# Designing a nanobody against the putative prophage phiRv2 integrase

The target is the putative prophage phiRv2 integrase from Actinomycetes: MAFIGLCAFAGMRLGEAAALRVSDIDFMRREIRIDRQVQRANGKQVEIRPPKYNSNRTVYASDGLINMLSEHVRTQVPGDDPDRWMFPGEGEHPLHQNSVGYLWRKAKDKADVDTRLHDLRHFYASGLIYAGCDPVTVQRAMGHKSAKVTLDRYSHKWPKAEDRTRKAAEALFAESLSSAVVPVWSGEGK

The starting nanobody, numbered sequentially rather than by an antibody scheme: QVQLVESGGGLVQAGDSLRVSCAGSGFTFSTASLGWFRQAPGKEREFVASINHRGDTAYADSVRGRFTISRDNAESMMYLQMNSLKPEDTAVYYCAAYAYVVTDSDPSSGPLYWGQGTQVTVSS

In silico complex, binder last:
Amino acid sequence: MAFIGLCAFAGMRLGEAAALRVSDIDFMRREIRIDRQVQRANGKQVEIRPPKYNSNRTVYASDGLINMLSEHVRTQVPGDDPDRWMFPGEGEHPLHQNSVGYLWRKAKDKADVDTRLHDLRHFYASGLIYAGCDPVTVQRAMGHKSAKVTLDRYSHKWPKAEDRTRKAAEALFAESLSSAVVPVWSGEGK
Amino acid sequence: QVQLVESGGGLVQAGDSLRVSCAGSGFTFSTASLGWFRQAPGKEREFVASINHRGDTAYADSVRGRFTISRDNAESMMYLQMNSLKPEDTAVYYCAAYAYVVTDSDPSSGPLYWGQGTQVTVSS
């Protein structure tokens, strides 16, 4: 549950979630620090690397996600080492990324759901866009190399059929009428 | 039972310094993440500072450069050194802890624990 929650509600890549330590979560500030990922999961060794594109970042978590992670720590990852893996694998290693994919396939086959695990990241991105986040905010939250990547994948998800432009224009006009500062295109003074 | 007890609050003049303290028990102090929050009358509780088990600190913008959080794991104490105090710093200051290992078996009481608070009043 917590692994899926990190992908769906914090937009973490599979390797990033697999490499999460308990202390990467700041439960007081409701923040998750993403500083590493699991790579080279070909069945030999777990290799820990920086995130893709050196996209080290902080994700700001919802109360629901924080509660889910807190419950996971309490029930699934007992111990007193704050730096222990959120998802321990064999020995001293974190959960192997391919093991997550296998478990996900089994879970969705039982539930008769045709959803790939990385689609959970798209769910998160779509949620941010629906909530009004701009492309740069989404790019940073997702750890994309550039805003172009974000736009190439999600530009069609920004609402276009709604009257957002009219509402923004109405707000801007009303704000300009109440302001001591004349806006750039206040040629309305004509 | 997890307990956090603040002390060191009081009345001071603007520009003065004050140190508040927090004693923790009922959990493994050295592995806990610790913090200070404050609540002024009629306002919501706000984050002031935190310090994790490695000693990494974070501060609210309103106190950065004036306040210093520290911890003494051997004595199970956390401190907040408050310099250049302003009337806006007047609040009840609460010690907080996220305890990864708890000796209290009550699952509804954690993992984020709070102290009772200590009053800090800064007069102009």

Every structure and effect on binding here is a model's prediction, not a measurement.

1. What does isoleucine do in place of Leu112, in the nanobody's CDR3? It is predicted to boost binding, and the variant becomes the current lead. Both side chains rest against the target's Met28. With no new contact to explain the gain, a closer fit to the flexible methionine is only a guess.

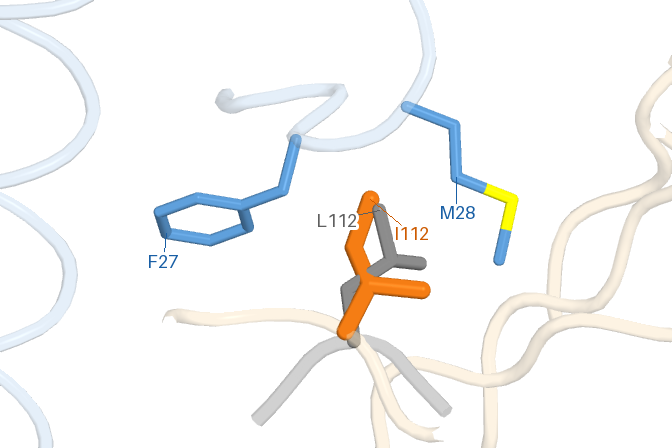
Isoleucine in place of Leu112 beside target Phe27 and Met28, with the old side chain gray, the new one orange and target residues blue. The close-ups each come from a single predicted structure, whose polar contacts are dashed; the discussion ignores those that don't recur across predictions.

2. How does leucine fare in place of Ser33, in CDR1? This variant ranks better and takes over as the current lead. Serine only grazes the target's Met28, whereas leucine packs against both Met28 and Asp26. The longer, nonpolar side chain probably fills space that serine leaves empty.

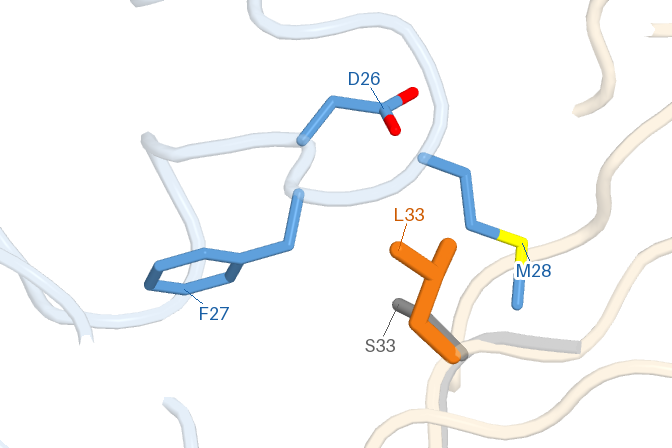
Leucine in place of Ser33, with target Asp26, Phe27 and Met28.

3. What about tyrosine in place of Leu34 in CDR1, with phenylalanine in place of Tyr98 in CDR3? The pair ranks far worse. Position 34 still only brushes the target's Met28. Phe98 stays against target Phe27 but lacks the hydroxyl that hydrogen-bonded to Ser70, and the nanobody's Tyr100 loses contact with target Ser23 and Phe27. Either substitution could be responsible.

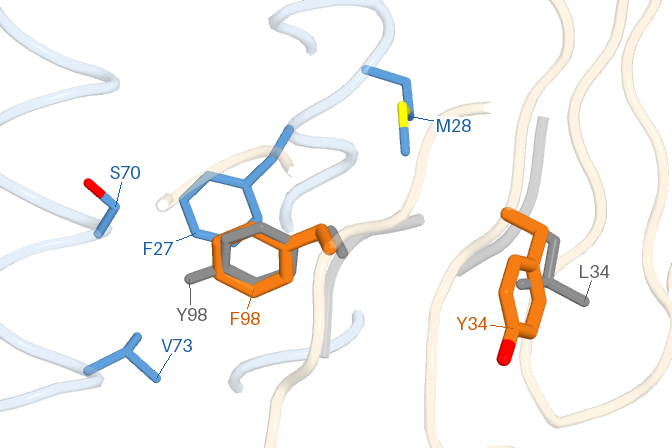
Tyrosine in place of Leu34 and phenylalanine in place of Tyr98, with target Phe27, Met28 and Ser70.

4. Does asparagine in place of Thr31, in CDR1, make a difference? Predicted binding is about the same, so threonine stays. Asparagine keeps the contact with target Pro82 and adds a hydrogen bond to the backbone of Asp80. Other shifts may offset this: the nanobody's Pro111 settles against target Ser70, but its Tyr100 leaves Phe27.

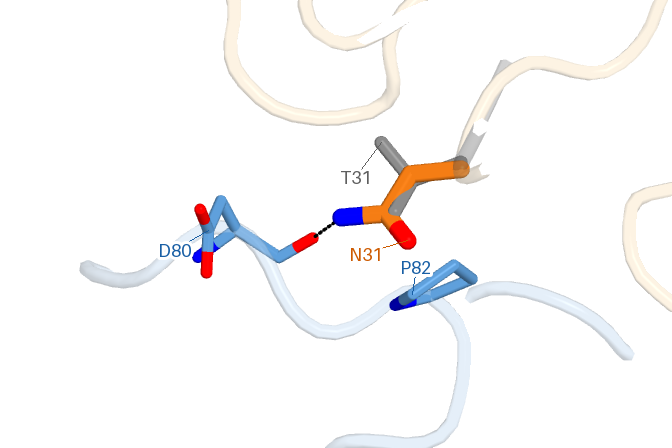
Asparagine in place of Thr31, with target Asp80 and Pro82.

5. What happens with phenylalanine in place of Leu33 and leucine in place of Tyr98? Together they are predicted to diminish binding sharply. The variant has no reliably modelled position on the target, so its contacts cannot be read. In the current lead, these residues cover target Asp26, Phe27 and Met28, and reshaping both may spoil that fit.

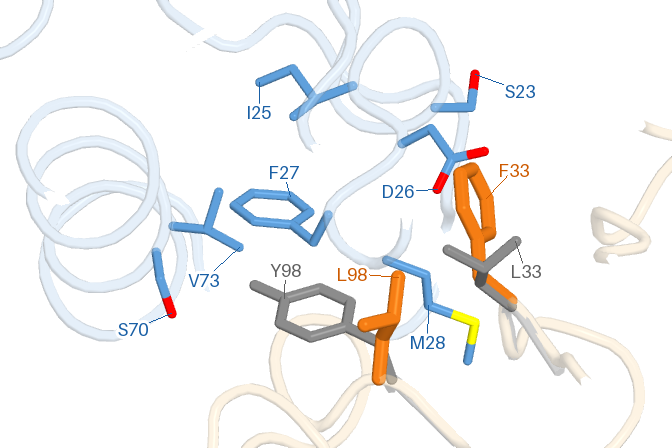
Phenylalanine in place of Leu33 and leucine in place of Tyr98, with target Asp26, Phe27 and Met28.

6. And phenylalanine in place of Leu33, paired with lysine in place of CDR3's Ser109? This variant ranks worse. Phe33 touches target Asp26 and Met28, as leucine does. Ser109 lies at the edge of target Arg74, while lysine finds no stable partner, perhaps because the positive charges repel. The nanobody's Arg54 also loses a hydrogen bond to target Ser23. Neither substitution can be singled out.

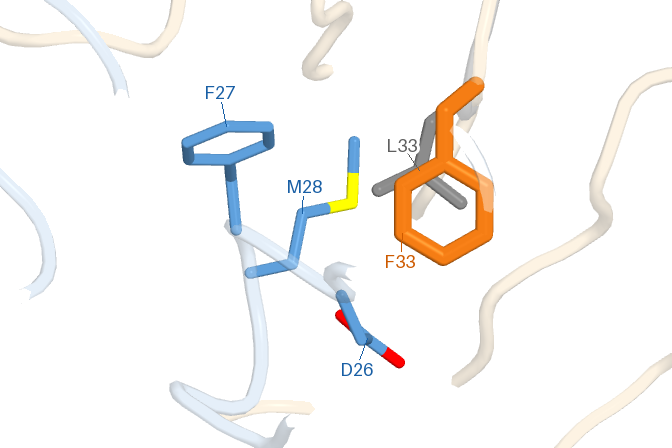
Phenylalanine in place of Leu33, with target Asp26, Phe27 and Met28.

7. How does tyrosine do in place of Gly35, in CDR1? It is predicted to diminish binding. Glycine hardly reaches the target's Met28, while tyrosine packs against Asp26, Met28 and Arg29 and hydrogen-bonds to Asp26. However, the nanobody's Leu33 loses Met28 and its Ala58 loses Arg29. The ring seems to win its contacts by displacing its neighbours.

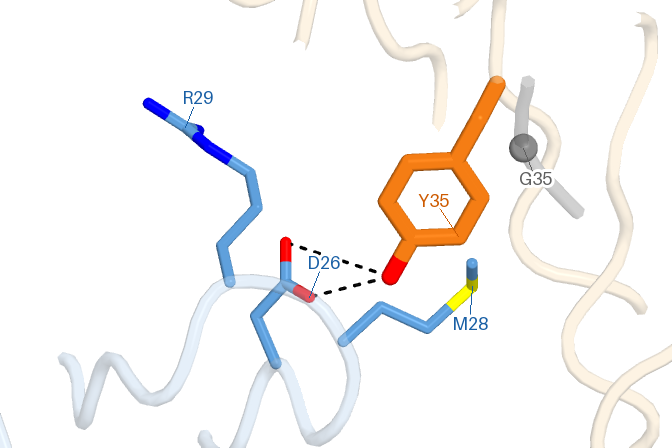
Tyrosine in place of Gly35, with target Asp26, Met28 and Arg29.

8. What comes of lysine in place of Leu33? The variant ranks far worse, and the model cannot place it with confidence. Although target Asp26 offers an opposite charge, leucine also lies against the nonpolar Met28. Burying a charged group there would probably be costly.

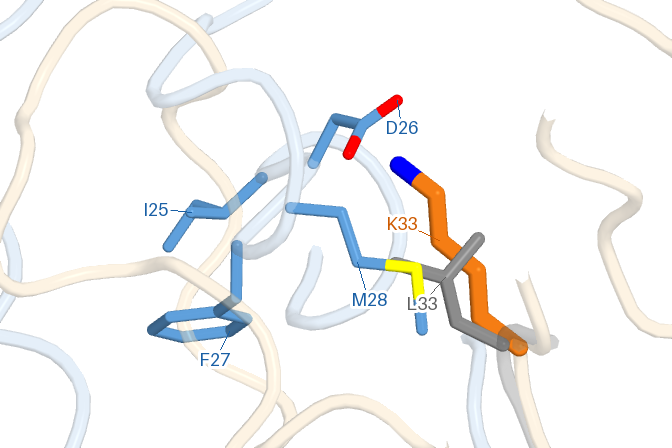
Lysine in place of Leu33, laid onto the earlier design's pose, with target Asp26 and Met28.

9. What does phenylalanine do in place of Gly35? Predicted binding is greatly diminished, and no dependable pose emerges. The ring is nearly as bulky as tyrosine's but has no hydroxyl for target Asp26, so it may bring the crowding without the compensation.

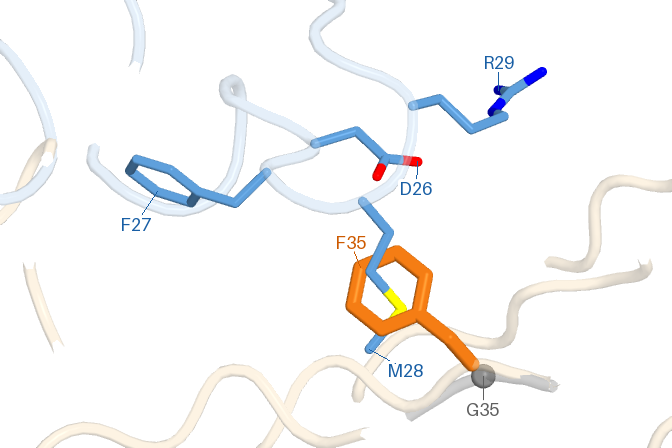
Phenylalanine in place of Gly35, laid onto the earlier design's pose, with target Asp26, Met28 and Arg29.

10. Does glutamate in place of Val101, in CDR3, change anything? It ranks about level with the current lead and is not kept. Like valine, it lies against target Asp80. Two negative charges might be expected to repel, but the glutamate's tip may be free to point into water.

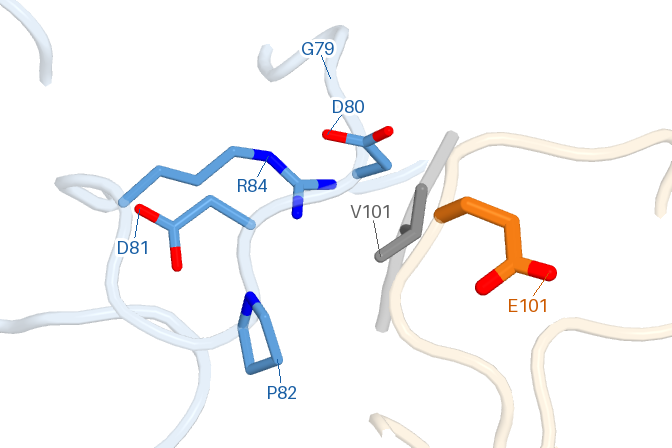
Glutamate in place of Val101, with target Asp80 and Arg84.

11. What about leucine in place of Gly35? This substitution ranks far worse, leaving the binding pose uncertain. All three larger residues tried here fall short of glycine, which suggests there is little room for a side chain beside the target's Met28.

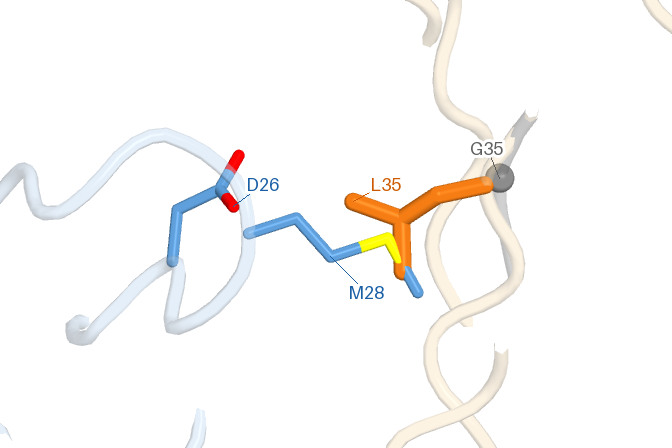
Leucine in place of Gly35, laid onto the earlier design's pose, with target Asp26 and Met28.

12. How does asparagine fare in place of Gly110, in CDR3? Predicted binding hardly moves, and glycine is retained. Glycine only skims target Ser70 and Arg74, and asparagine makes no lasting contact, so there seems little to lose.

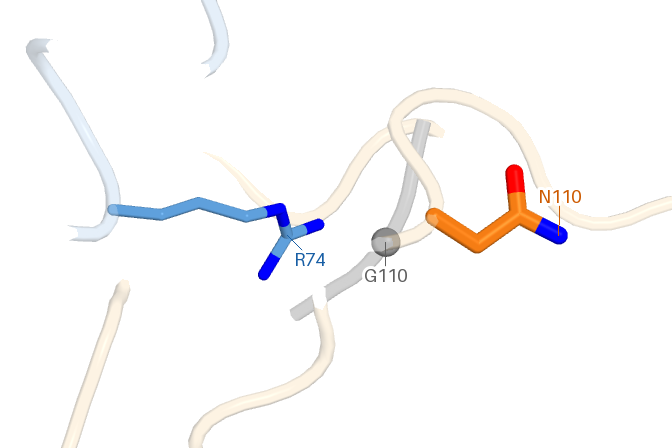
Asparagine in place of Gly110, with target Arg74.

13. What follows from phenylalanine in place of Tyr98 and lysine in place of Tyr100, both in CDR3? The pair is predicted to diminish binding. Tyr100 spreads across target Val22, Ser23, Phe27 and Pro82, and hydrogen-bonds to Ile25's backbone and, through its own backbone, to Arg84. Lysine trades all this for a hydrogen bond to the backbone of target Val77, and sits near the like-charged Arg84. That looks a poor exchange, but Phe98 also gives up the bond to target Ser70 and may share the blame.

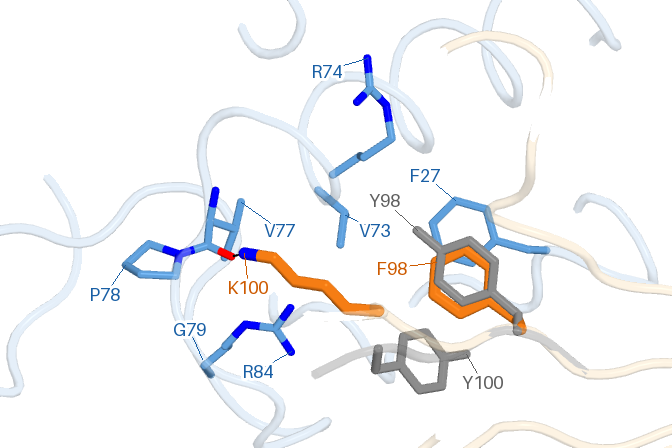
Phenylalanine in place of Tyr98 and lysine in place of Tyr100, with the old binder laid onto the new pose, near target Phe27, Val77 and Arg84.

14. Does isoleucine in place of Leu34 matter? The ranking is essentially unchanged, so leucine remains. Both residues make only glancing contact with the target's Met28, which gives a change of branching little to act on.

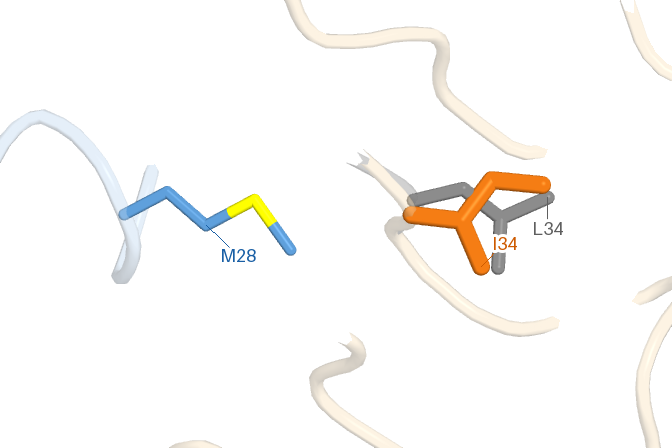
Isoleucine in place of Leu34, with target Met28.

15. What happens in CDR3 with aspartate in place of Pro111 and leucine in place of Ile112? The combination is predicted to boost binding and becomes the current lead. Proline only grazes target Ser70 and Arg74, whereas aspartate packs against Arg74 and forms a salt bridge with it. The restored Leu112 still meets target Met28. The loop also shifts its contacts: Tyr100 trades target Ser23, Phe27 and Arg84 for Asp80, and Val102 reaches Gly79 and Asp80. Since isoleucine earlier beat leucine, the aspartate is the likelier source of the gain, though it is never tested alone.

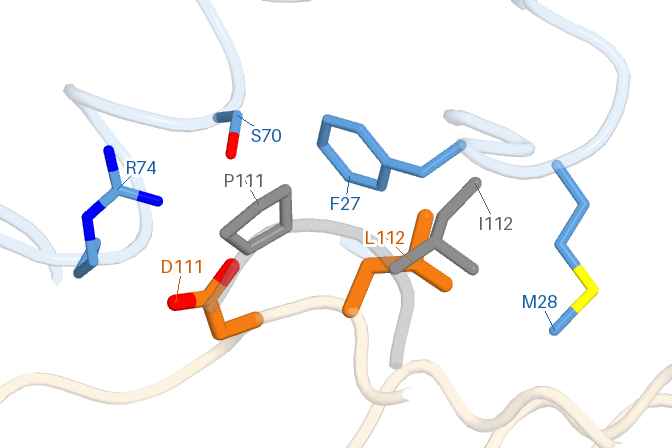
Aspartate in place of Pro111 and leucine in place of Ile112, with target Met28, Ser70 and Arg74.

16. How does leucine do in place of Ala99, in CDR3? It ranks worse. Neither residue holds a steady contact with the target, so the extra bulk probably acts by reshaping the loop. The nanobody's Tyr100 and Val102 lose target Asp80, and its Pro107 loses a backbone hydrogen bond with Gly79. New contacts from Tyr100 and Val101 apparently do not compensate.

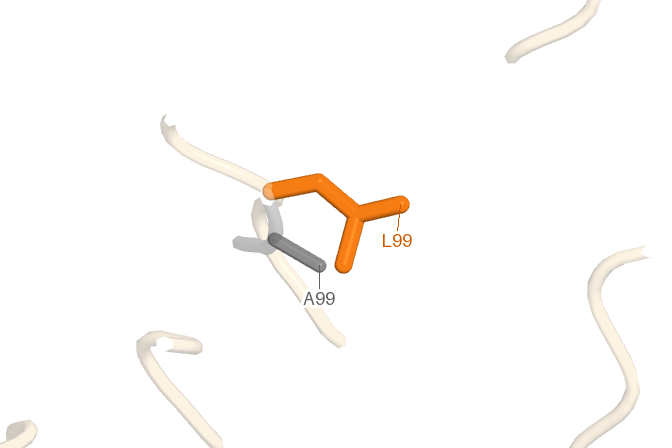
Leucine in place of Ala99, with no target residue close enough to draw.

17. What about glycine in place of Tyr98? This substitution is predicted to diminish binding. It removes the ring that lies against target Phe27, leaving only a faint touch on Met28. The nanobody's His53, Tyr100 and Val102 lose contacts too, suggesting that the tyrosine also helps hold the interface in position.

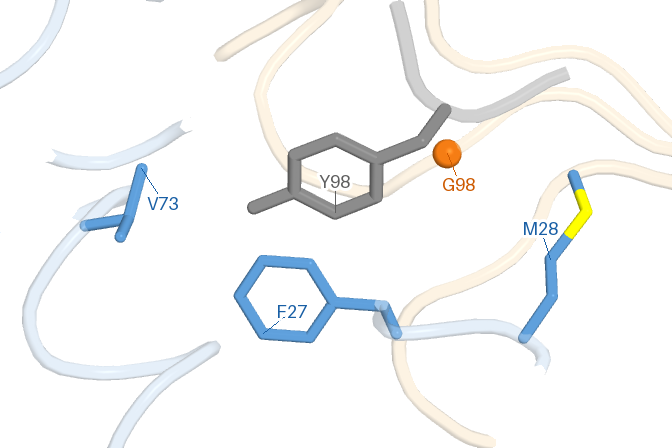
Glycine in place of Tyr98, with target Phe27, Met28 and Val73.

18. What does glutamate do in place of Leu34? The variant ranks about the same and is not adopted. Position 34 again scarcely touches the target's Met28, so even a charge here may have little bearing on the interface.

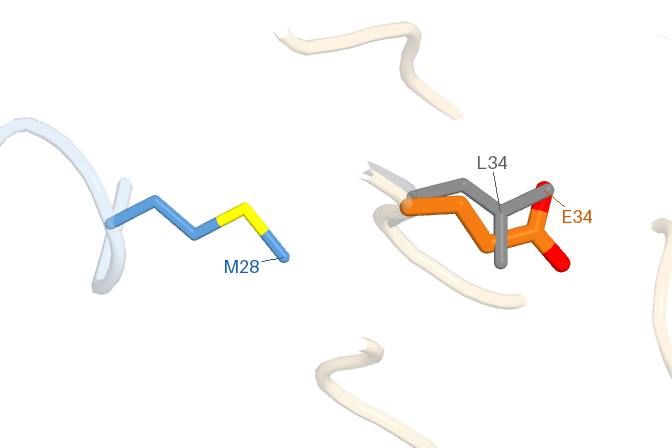
Glutamate in place of Leu34, with target Met28.

The best design is variant 15, which ranks far better than the start and has a confidently predicted interface. It carries leucine in place of Ser33 and aspartate in place of Pro111, with position 112 back to leucine.

Its sequence: QVQLVESGGGLVQAGDSLRVSCAGSGFTFSTALLGWFRQAPGKEREFVASINHRGDTAYADSVRGRFTISRDNAESMMYLQMNSLKPEDTAVYYCAAYAYVVTDSDPSSGDLYWGQGTQVTVSS

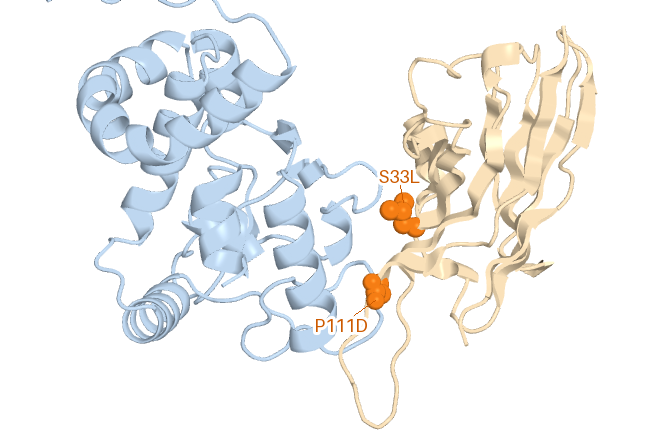
The final complex, with the target pale blue, the nanobody pale orange and the side chains that differ from the start as orange spheres.

The predictions favor nonpolar side chains around the target's Met28: leucine at nanobody position 33, leucine or isoleucine at 112, and the framework's Phe37 and Phe47. They favor keeping Tyr98 against target Phe27, and Tyr100 against Val22, Asp80 and Pro82. Charge pairs complete the modelled interface, with the nanobody's Asp111 meeting target Arg74 and its Arg54, supported by His53, meeting Asp83. Nanobody residues 107 to 109 add hydrogen bonds to the target's Val77, Gly79 and Arg84.

The predictions argue against bulk at nanobody positions 35 and 99, lysine at 33, and removing the ring at 98. Positions 31, 101 and 110 tolerate the substitutions tried, as does 34 for isoleucine and glutamate, but none offers a predicted gain.